# Designing a nanobody against D-ribose pyranase

The target is D-ribose pyranase from Bacillota, possibly a single domain of it: MSGRRPTLSEVLDLLGHGERVFIIHRLGPHECEAVVEGTIEEVKKTAAVEVCGDNIVERIAGELSDASDPWDDAVPILIITIGGKGANL

The starting nanobody, numbered sequentially along its chain, is: QVQLVESGGALVQPGGSLRLSCAASGFTSSNAITRWYRQAPGKEREWVAGIDGTRNFPSYEDSVEGRFTISRDDARNTVYLQMNSLKPEDTAVYYCTKFTFDLDTRRSRTYWGQGTQVTVSS

Modelled complex:
């Protein structure tokens, strides 16, 4: 098995089309950038994912979406944290 | 106190144009994703367009791409949705949302505006 962390593109290819994801780019210890949110099908169409597809996935964690929205539509969402490209660890 | 206020919704004839605004107050984060959703009576909410917090990468649902343009003005803390070539099927309440993530708590947060009505009819 590979000992390296997967890229964003590799992770997204393993997830089902209906999975909801929130992609976060870690820029430093206390700084991040929100990249895109949506289903796998939606996010794969974005320029943001095309640009970040080679970034290394650092963390994946599940949480429920915020149920306080007007639709009261609490669904599981995966928080995917990406770092830089080609990490040397 | 965080608030999102949509404006610009109106009644317009088919083929017309509108510009929606989503003004944020109490927000200090430039790392939030802004999205427009819409919901017509009796239909599920659907995503329309989105823009990231810093990279200025727009994204669109297939049926609006080429007709709608999302943009942002960081100085005014406002996101715009320019809607051209409007069709009756674009009739809906349009909602502005912001998605944020806190690295320290590892929690996401969603903020919603009150909605603005767009009606396209002859």
């Amino acid at each position: 098995m590979s000992g390296r962390r997967p890229t964003l593109s590799e992770v997204l290819d393993l997830l089902g089309h209906g999975e909801r994801v929130f992609i976060i780019h870690r820029l430093g210890p206390h700084e991040c950038e929100a990249v895109v949110e949506g289903t796998i099908e939606e996010v794969k169409k974005t320029a943001a994912v095309e640009v970040c597809g080679d970034n290394i996935v650092e963390r994946i964690a599940g949480e429920l979406s915020d149920a306080s929205d007007p639709w009261d539509d609490a669904v599981p969402i995966l928080i995917i944290t990406i770092g830089g490209k080609g990490a040397n660890l | 106190q965080v608030q999102l206020v949509e404006s610009g919704g109106a009644l317009v004839q088919p083929g017309g144009s509108l510009r929606l605004s989503c003004a944020a107050s109490g927000f200090t984060s430039s790392n939030a994703i802004t999205r427009w959703y819409r919901q017509a009576p009796g239909k599920e909410r659907e995503w329309v367009a989105g823009i990231d917090g810093t990279r200025n990468f727009p994204s669109y649902e297939d049926s609006v791409e080429g007709r709608f343009t999302i943009s942002r003005d960081d100085a005014r803390n406002t996101v715009y949705l320019q809607m051209n070539s409007l069709k009756p099927e674009d009739t809906a309440v349009y909602y502005c949302t912001k998605f944020t993530f806190d690295l320290d708590t590892r929690r996401s947060r969603t903020y919603w505006g009150q909605g603005t009505q767009v009606t396209v009819s002859s």

All structures and outcomes here are computed predictions, not laboratory measurements.

## Round 1

What happens with Thr54→Arg in the binder's CDR2?

Prediction: The replacement is tolerated, but brings no gain and is not kept. Threonine hydrogen-bonds to target Glu33. Arginine still rests against Glu33 but swaps that bond for a salt bridge to target Glu31, apparently an even trade.

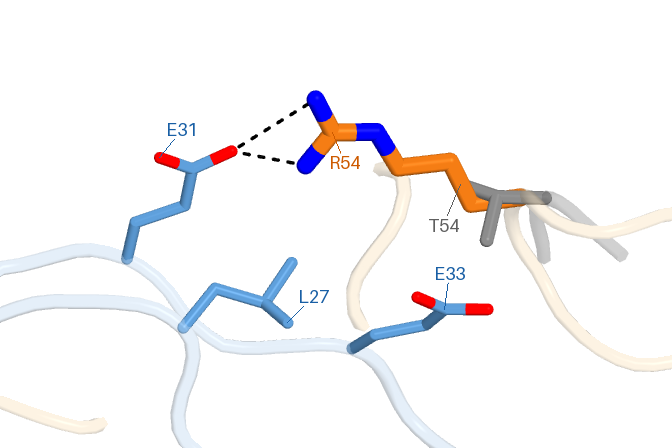
Thr54→Arg, with the old side chain gray, the new one orange and target Leu27, Glu31 and Glu33 blue. Dashes in these pictures mark polar contacts in a single prediction; the text counts only contacts that most of the models share.

## Round 2

How does Asp52→Leu, also in CDR2, compare with the baseline?

Prediction: It ranks worse. Aspartate sits close to the like charge of target Glu33, yet removing that repulsion with leucine leaves no reliably modelled complex. The contacts do not explain the loss.

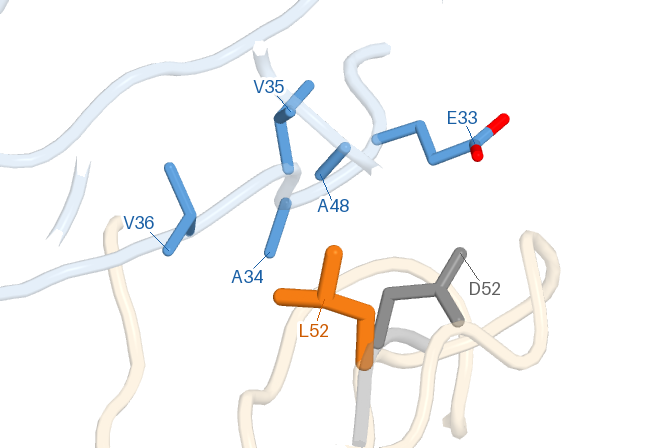
Asp52→Leu beside target Glu33, Ala34, Val35 and Val36.

## Round 3

What does Thr110→Tyr do in CDR3?

Prediction: Computed binding is about the same, so the baseline stays. Threonine only grazes target Asp66, whereas tyrosine hydrogen-bonds to target Glu37 and Ser68 and lies against Ser65 and Val75. Binder Gln39 loses its hold on target Trp71, which may offset these gains.

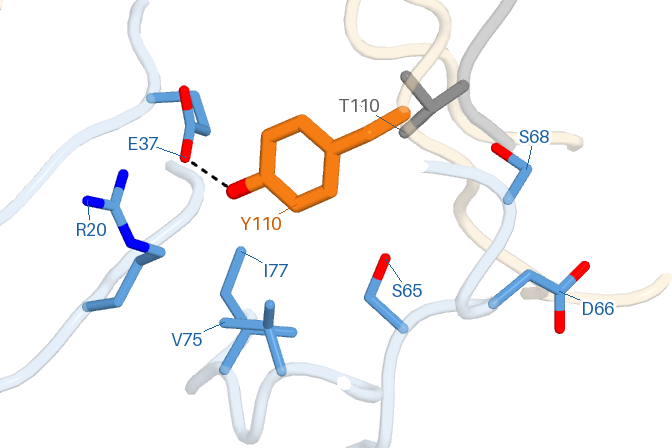
Thr110→Tyr among target Glu37, Ser65, Asp66, Ser68 and Val75.

## Round 4

How does the binder respond to Phe101→Leu in CDR3?

Prediction: Computed binding goes down. Phenylalanine covers a hydrophobic patch formed by target Phe22, Ile24 and Ile79. The leucine variant cannot be placed with confidence, suggesting that a smaller, nonaromatic side chain fills this patch poorly.

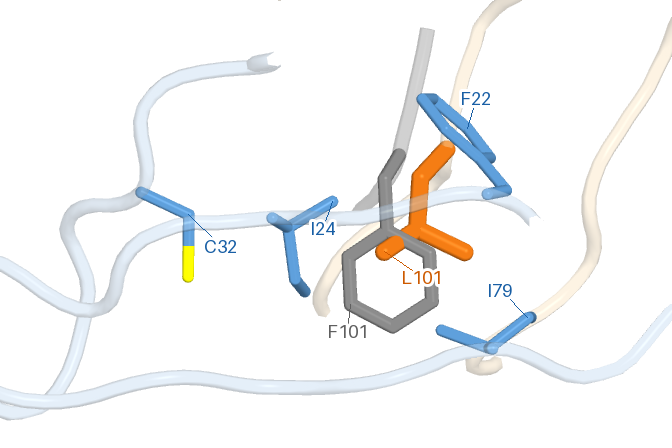
Phe101→Leu with target Phe22, Ile24, Cys32 and Ile79.

## Round 5

What follows from Gly53→Tyr in CDR2?

Prediction: The variant is inferior by the score. Glycine just brushes target Ala34, and with tyrosine the binding geometry becomes uncertain. The bulky ring may crowd the site or distort the loop.

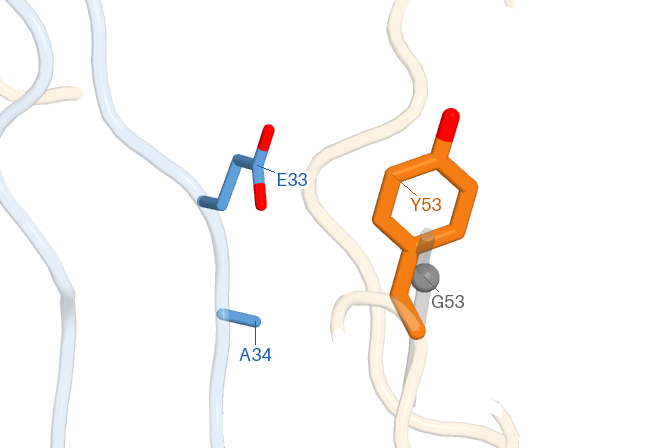
Gly53→Tyr near target Glu33 and Ala34.

## Round 6

What if Arg35→Leu in CDR1 accompanies Asp52→Ile in CDR2?

Prediction: The pair ranks worse. Arg35 forms salt bridges with target Glu37 and Glu42 and hydrogen-bonds to the Glu37 backbone, none of which a leucine side chain can do. Isoleucine removes the charge near target Glu33. No dependable complex emerges, and either replacement could be responsible.

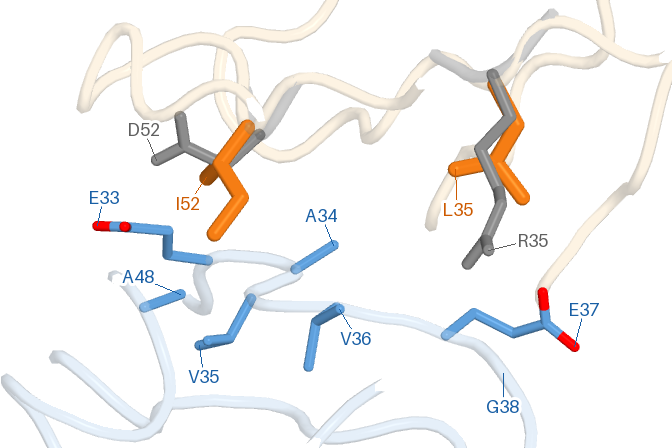
Arg35→Leu and Asp52→Ile laid onto the earlier design's pose, with target Glu33 through Gly38.

## Round 7

Where does Leu103→Trp in CDR3 leave the design?

Prediction: It ranks about level with the baseline and is set aside. Leucine contacts target His30, Glu31 and Cys32, while tryptophan contacts Ile24, Cys32, Glu33 and Ala34. The larger side chain seems to exchange one surface for a comparable one.

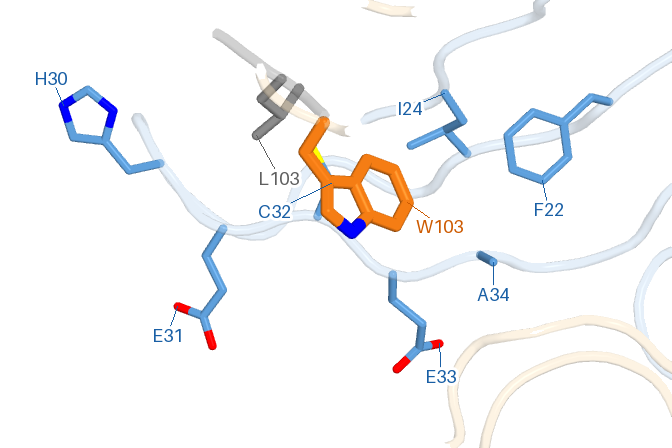
Leu103→Trp with target Ile24 and His30 through Ala34.

## Round 8

What is the effect of Asn31→Ile in CDR1?

Prediction: Computed binding goes up, and this design becomes the baseline. Asparagine hydrogen-bonds to the backbone of target Cys32. Isoleucine instead nestles against target Phe22 and Ala34, and this nonpolar contact is probably worth more than the lost bond. The binder also shifts, bringing its Phe99 onto target Ile77 and its Gln39 off target Trp71.

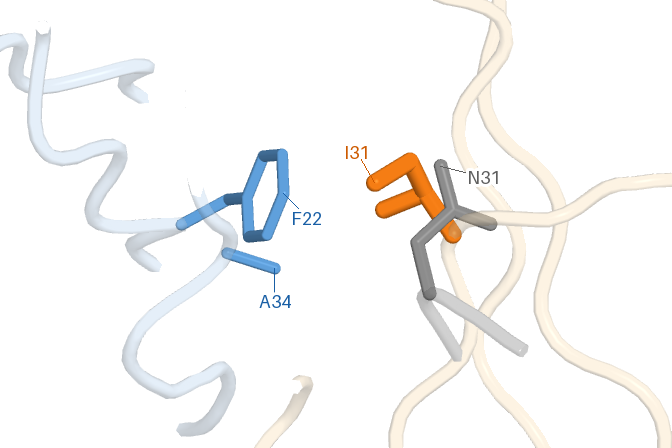
Asn31→Ile beside target Phe22 and Ala34, with the old binder laid onto the new pose.

## Round 9

How does Arg109→Tyr fare in CDR3?

Prediction: It ranks worse than the new baseline. Arginine lies along target Asp66 and Ala67 and hydrogen-bonds to the Ala67 backbone. Tyrosine keeps these contacts and adds packing and a hydrogen bond at target Ser68, so the contacts alone do not explain the drop. Losing a positive charge beside Asp66 may matter.

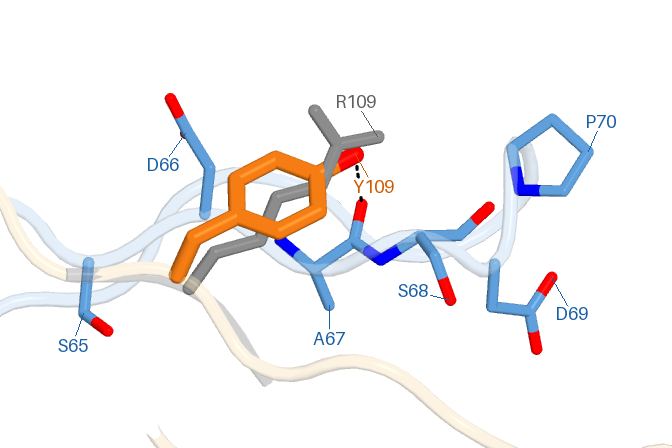
Arg109→Tyr along target Ser65 through Pro70.

## Round 10

What comes of combining Asp52→Ile in CDR2 with Tyr111→Phe in CDR3?

Prediction: Computed binding goes down sharply. In the baseline, Asp52 hardly reaches target Val35 and Tyr111 only skims target Ser68, yet the variant has no trustworthy placement. Their polar groups might support the binder's own loops, although the two effects cannot be separated.

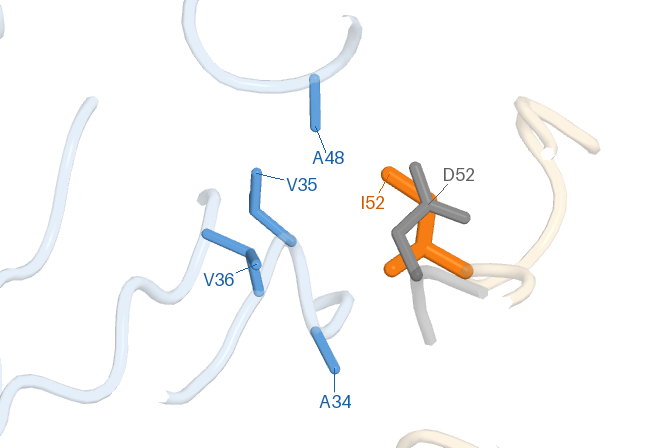
Asp52→Ile near target Ala34, Val35, Val36 and Ala48.

## Round 11

What does Ile31→Lys do in CDR1?

Prediction: The replacement is predicted to be very damaging. Isoleucine sits against target Phe22 and Ala34, and with lysine the complex is no longer modelled convincingly. Burying a charge on that nonpolar surface is probably costly.

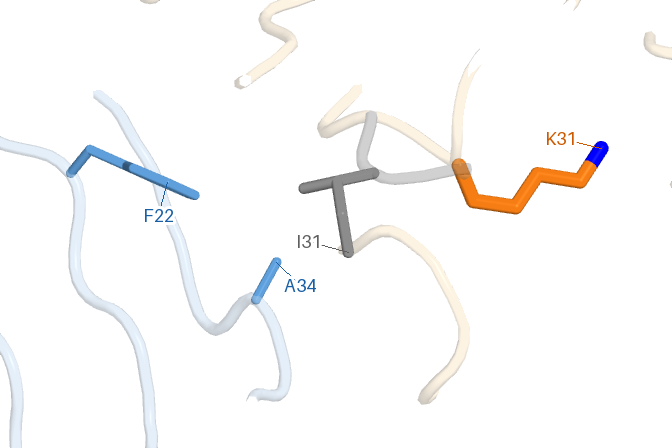
Ile31→Lys laid onto the earlier design's pose, beside target Phe22 and Ala34.

## Round 12

How does Phe99→Arg in CDR3 compare with the baseline?

Prediction: It is superior by the score and is carried forward. Arginine preserves phenylalanine's packing against target Phe22, Glu37 and Ile77 and adds a salt bridge to Glu37, which seemingly outweighs the like charge of target Arg20 nearby. As the binder repositions, its Ile31 gains contact with target Cys32 and Glu33, while its Arg107 and Ser108 lose polar bonds to the target's Ser65–Asp66 stretch.

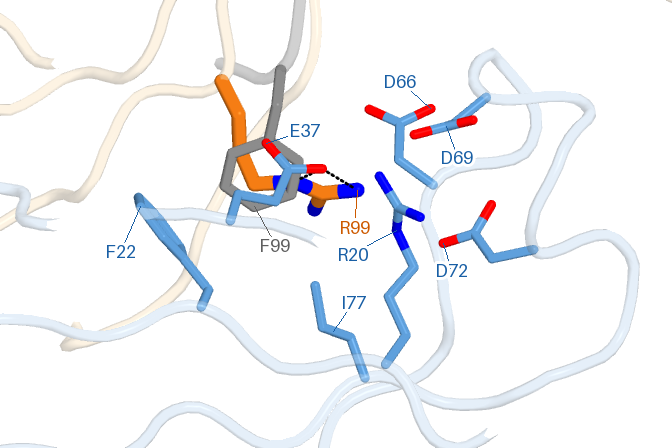
Phe99→Arg among target Arg20, Phe22, Glu37 and Ile77.

## Round 13

What happens when Thr54→Pro in CDR2 joins Ser108→Pro in CDR3?

Prediction: The design ranks far worse. Thr54 hydrogen-bonds to target Glu33, and Ser108 bonds to target Glu63 through both backbone and side chain. The prolines offer only packing, Pro54 against target Val35 and Pro108 against target Phe22 and Ile79. Proline has neither a hydroxyl nor a backbone NH and restricts loop shape, so either replacement could do harm.

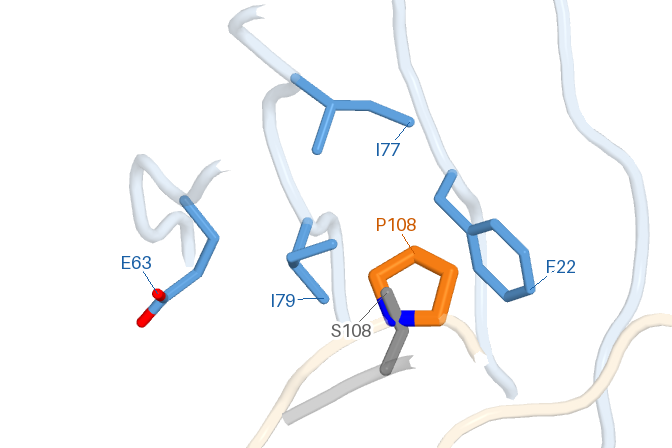
Ser108→Pro with target Phe22, Glu63, Ile77 and Ile79.

## Round 14

What results from Ile31→Asn in CDR1 together with Arg99→Lys in CDR3?

Prediction: The pair is inferior by the score. Where isoleucine spans target Cys32, Glu33 and Ala34, asparagine touches only Glu33. Lysine keeps arginine's charge but loses the salt bridge to target Glu37 and the contact with Ile77. Binder Arg35 also loses its bridge to target Glu42, and any of these losses may contribute.

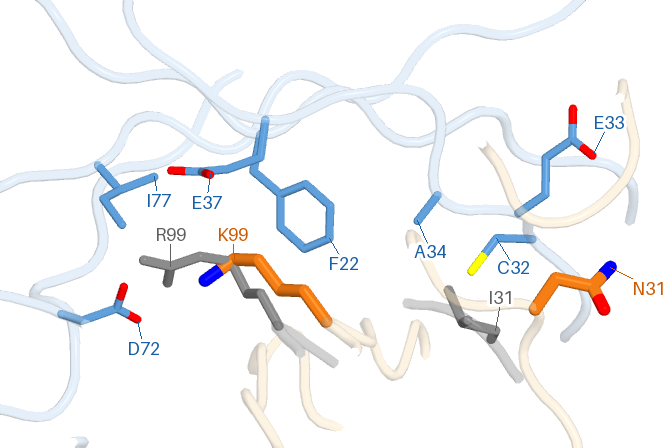
Ile31→Asn and Arg99→Lys with target Phe22, Cys32, Glu33, Ala34, Glu37 and Ile77.

## Round 15

How do Gly53→Asp in CDR2 and Arg106→Glu in CDR3 fare together?

Prediction: They are predicted to be advantageous, and both enter the baseline. Arg106 faces the like charge of target Arg59, whereas glutamate keeps the packing and forms a salt bridge. Asp53 makes no lasting target contact in place of glycine's faint touch on Ala34. The charge reversal is the likelier cause, though it is not tested alone. The gain comes despite binder Arg35 losing its salt bridge to target Glu37, and binder Thr54 its hydrogen bond to target Glu33.

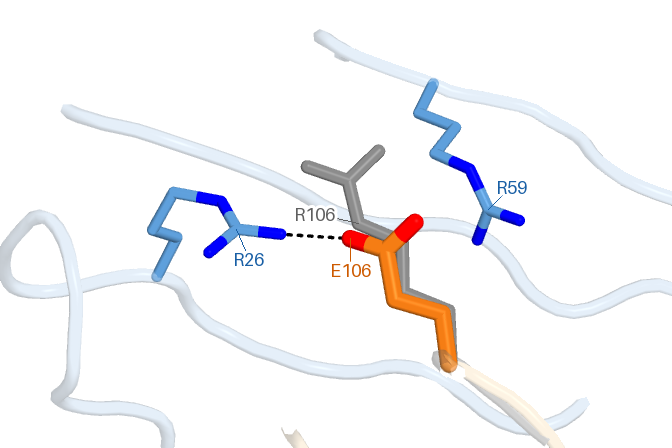
Arg106→Glu beside target Arg26 and Arg59.

## Round 16

What is the effect of Arg35→Ser in CDR1 with Thr54→Pro in CDR2?

Prediction: Computed binding goes far down, and the baseline stands. Serine hydrogen-bonds to target Glu37 but lacks arginine's packing there and its salt bridge to Glu42. Proline, like threonine, touches target Glu33, but the neighboring binder Arg55 loses its hold on target His25. Both replacements may share in the decline.

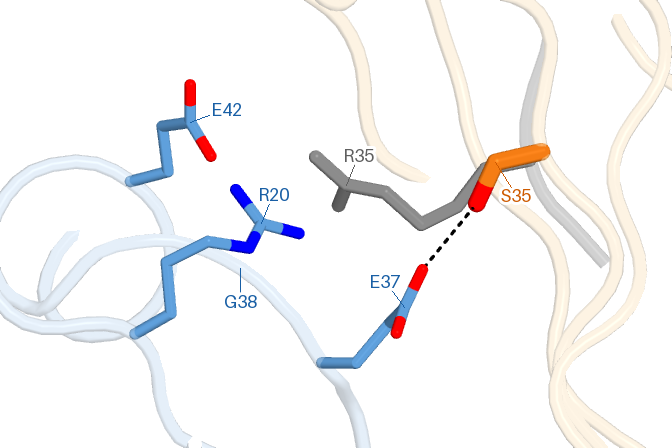
Arg35→Ser with target Arg20, Glu37, Gly38 and Glu42.

## The resulting design

The best design comes from round 15 and ranks far better than the start, with a confidently predicted interface. It carries Asn31→Ile, Gly53→Asp, Phe99→Arg and Arg106→Glu.

Its sequence is: QVQLVESGGALVQPGGSLRLSCAASGFTSSIAITRWYRQAPGKEREWVAGIDDTRNFPSYEDSVEGRFTISRDDARNTVYLQMNSLKPEDTAVYYCTKRTFDLDTERSRTYWGQGTQVTVSS

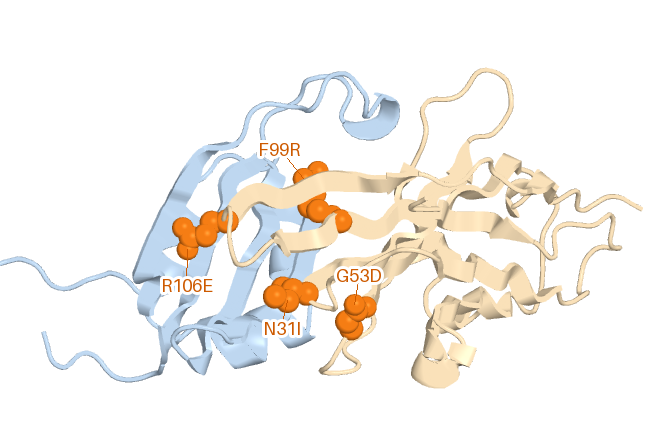
The whole final complex, with the target pale blue, the binder pale orange and side chains that differ from the start as orange spheres.

## What this target wants from a binder

The predictions favor nonpolar side chains on the target's strands. Binder Ile31 and Ile33 cover the target from Cys32 to Glu37, and the aromatic Phe101 covers target Phe22, Ile24 and Ile79. Framework residues Arg45, Tyr95 and Trp112 extend the interface to target Trp71.

Around this core, they favor complementary charges: arginine at binder position 99 for target Glu37 and Glu63, arginine at 35 for target Glu42, and probably glutamate at 106 for target Arg59. Binder Arg55 and Ser108 supply hydrogen bonds to target His25 and Glu63, respectively.

On the binder, the predictions disfavor lysine at 31, leucine at 101, tyrosine at 53 or 109, and aliphatic replacements for Asp52. Prolines at 54 and 108 and the removal of Arg35 also look risky, though they appear only in pairs. Bulkier side chains at 54, 103 and 110 are tolerated without gain, so a larger residue or an extra contact does not by itself raise computed binding.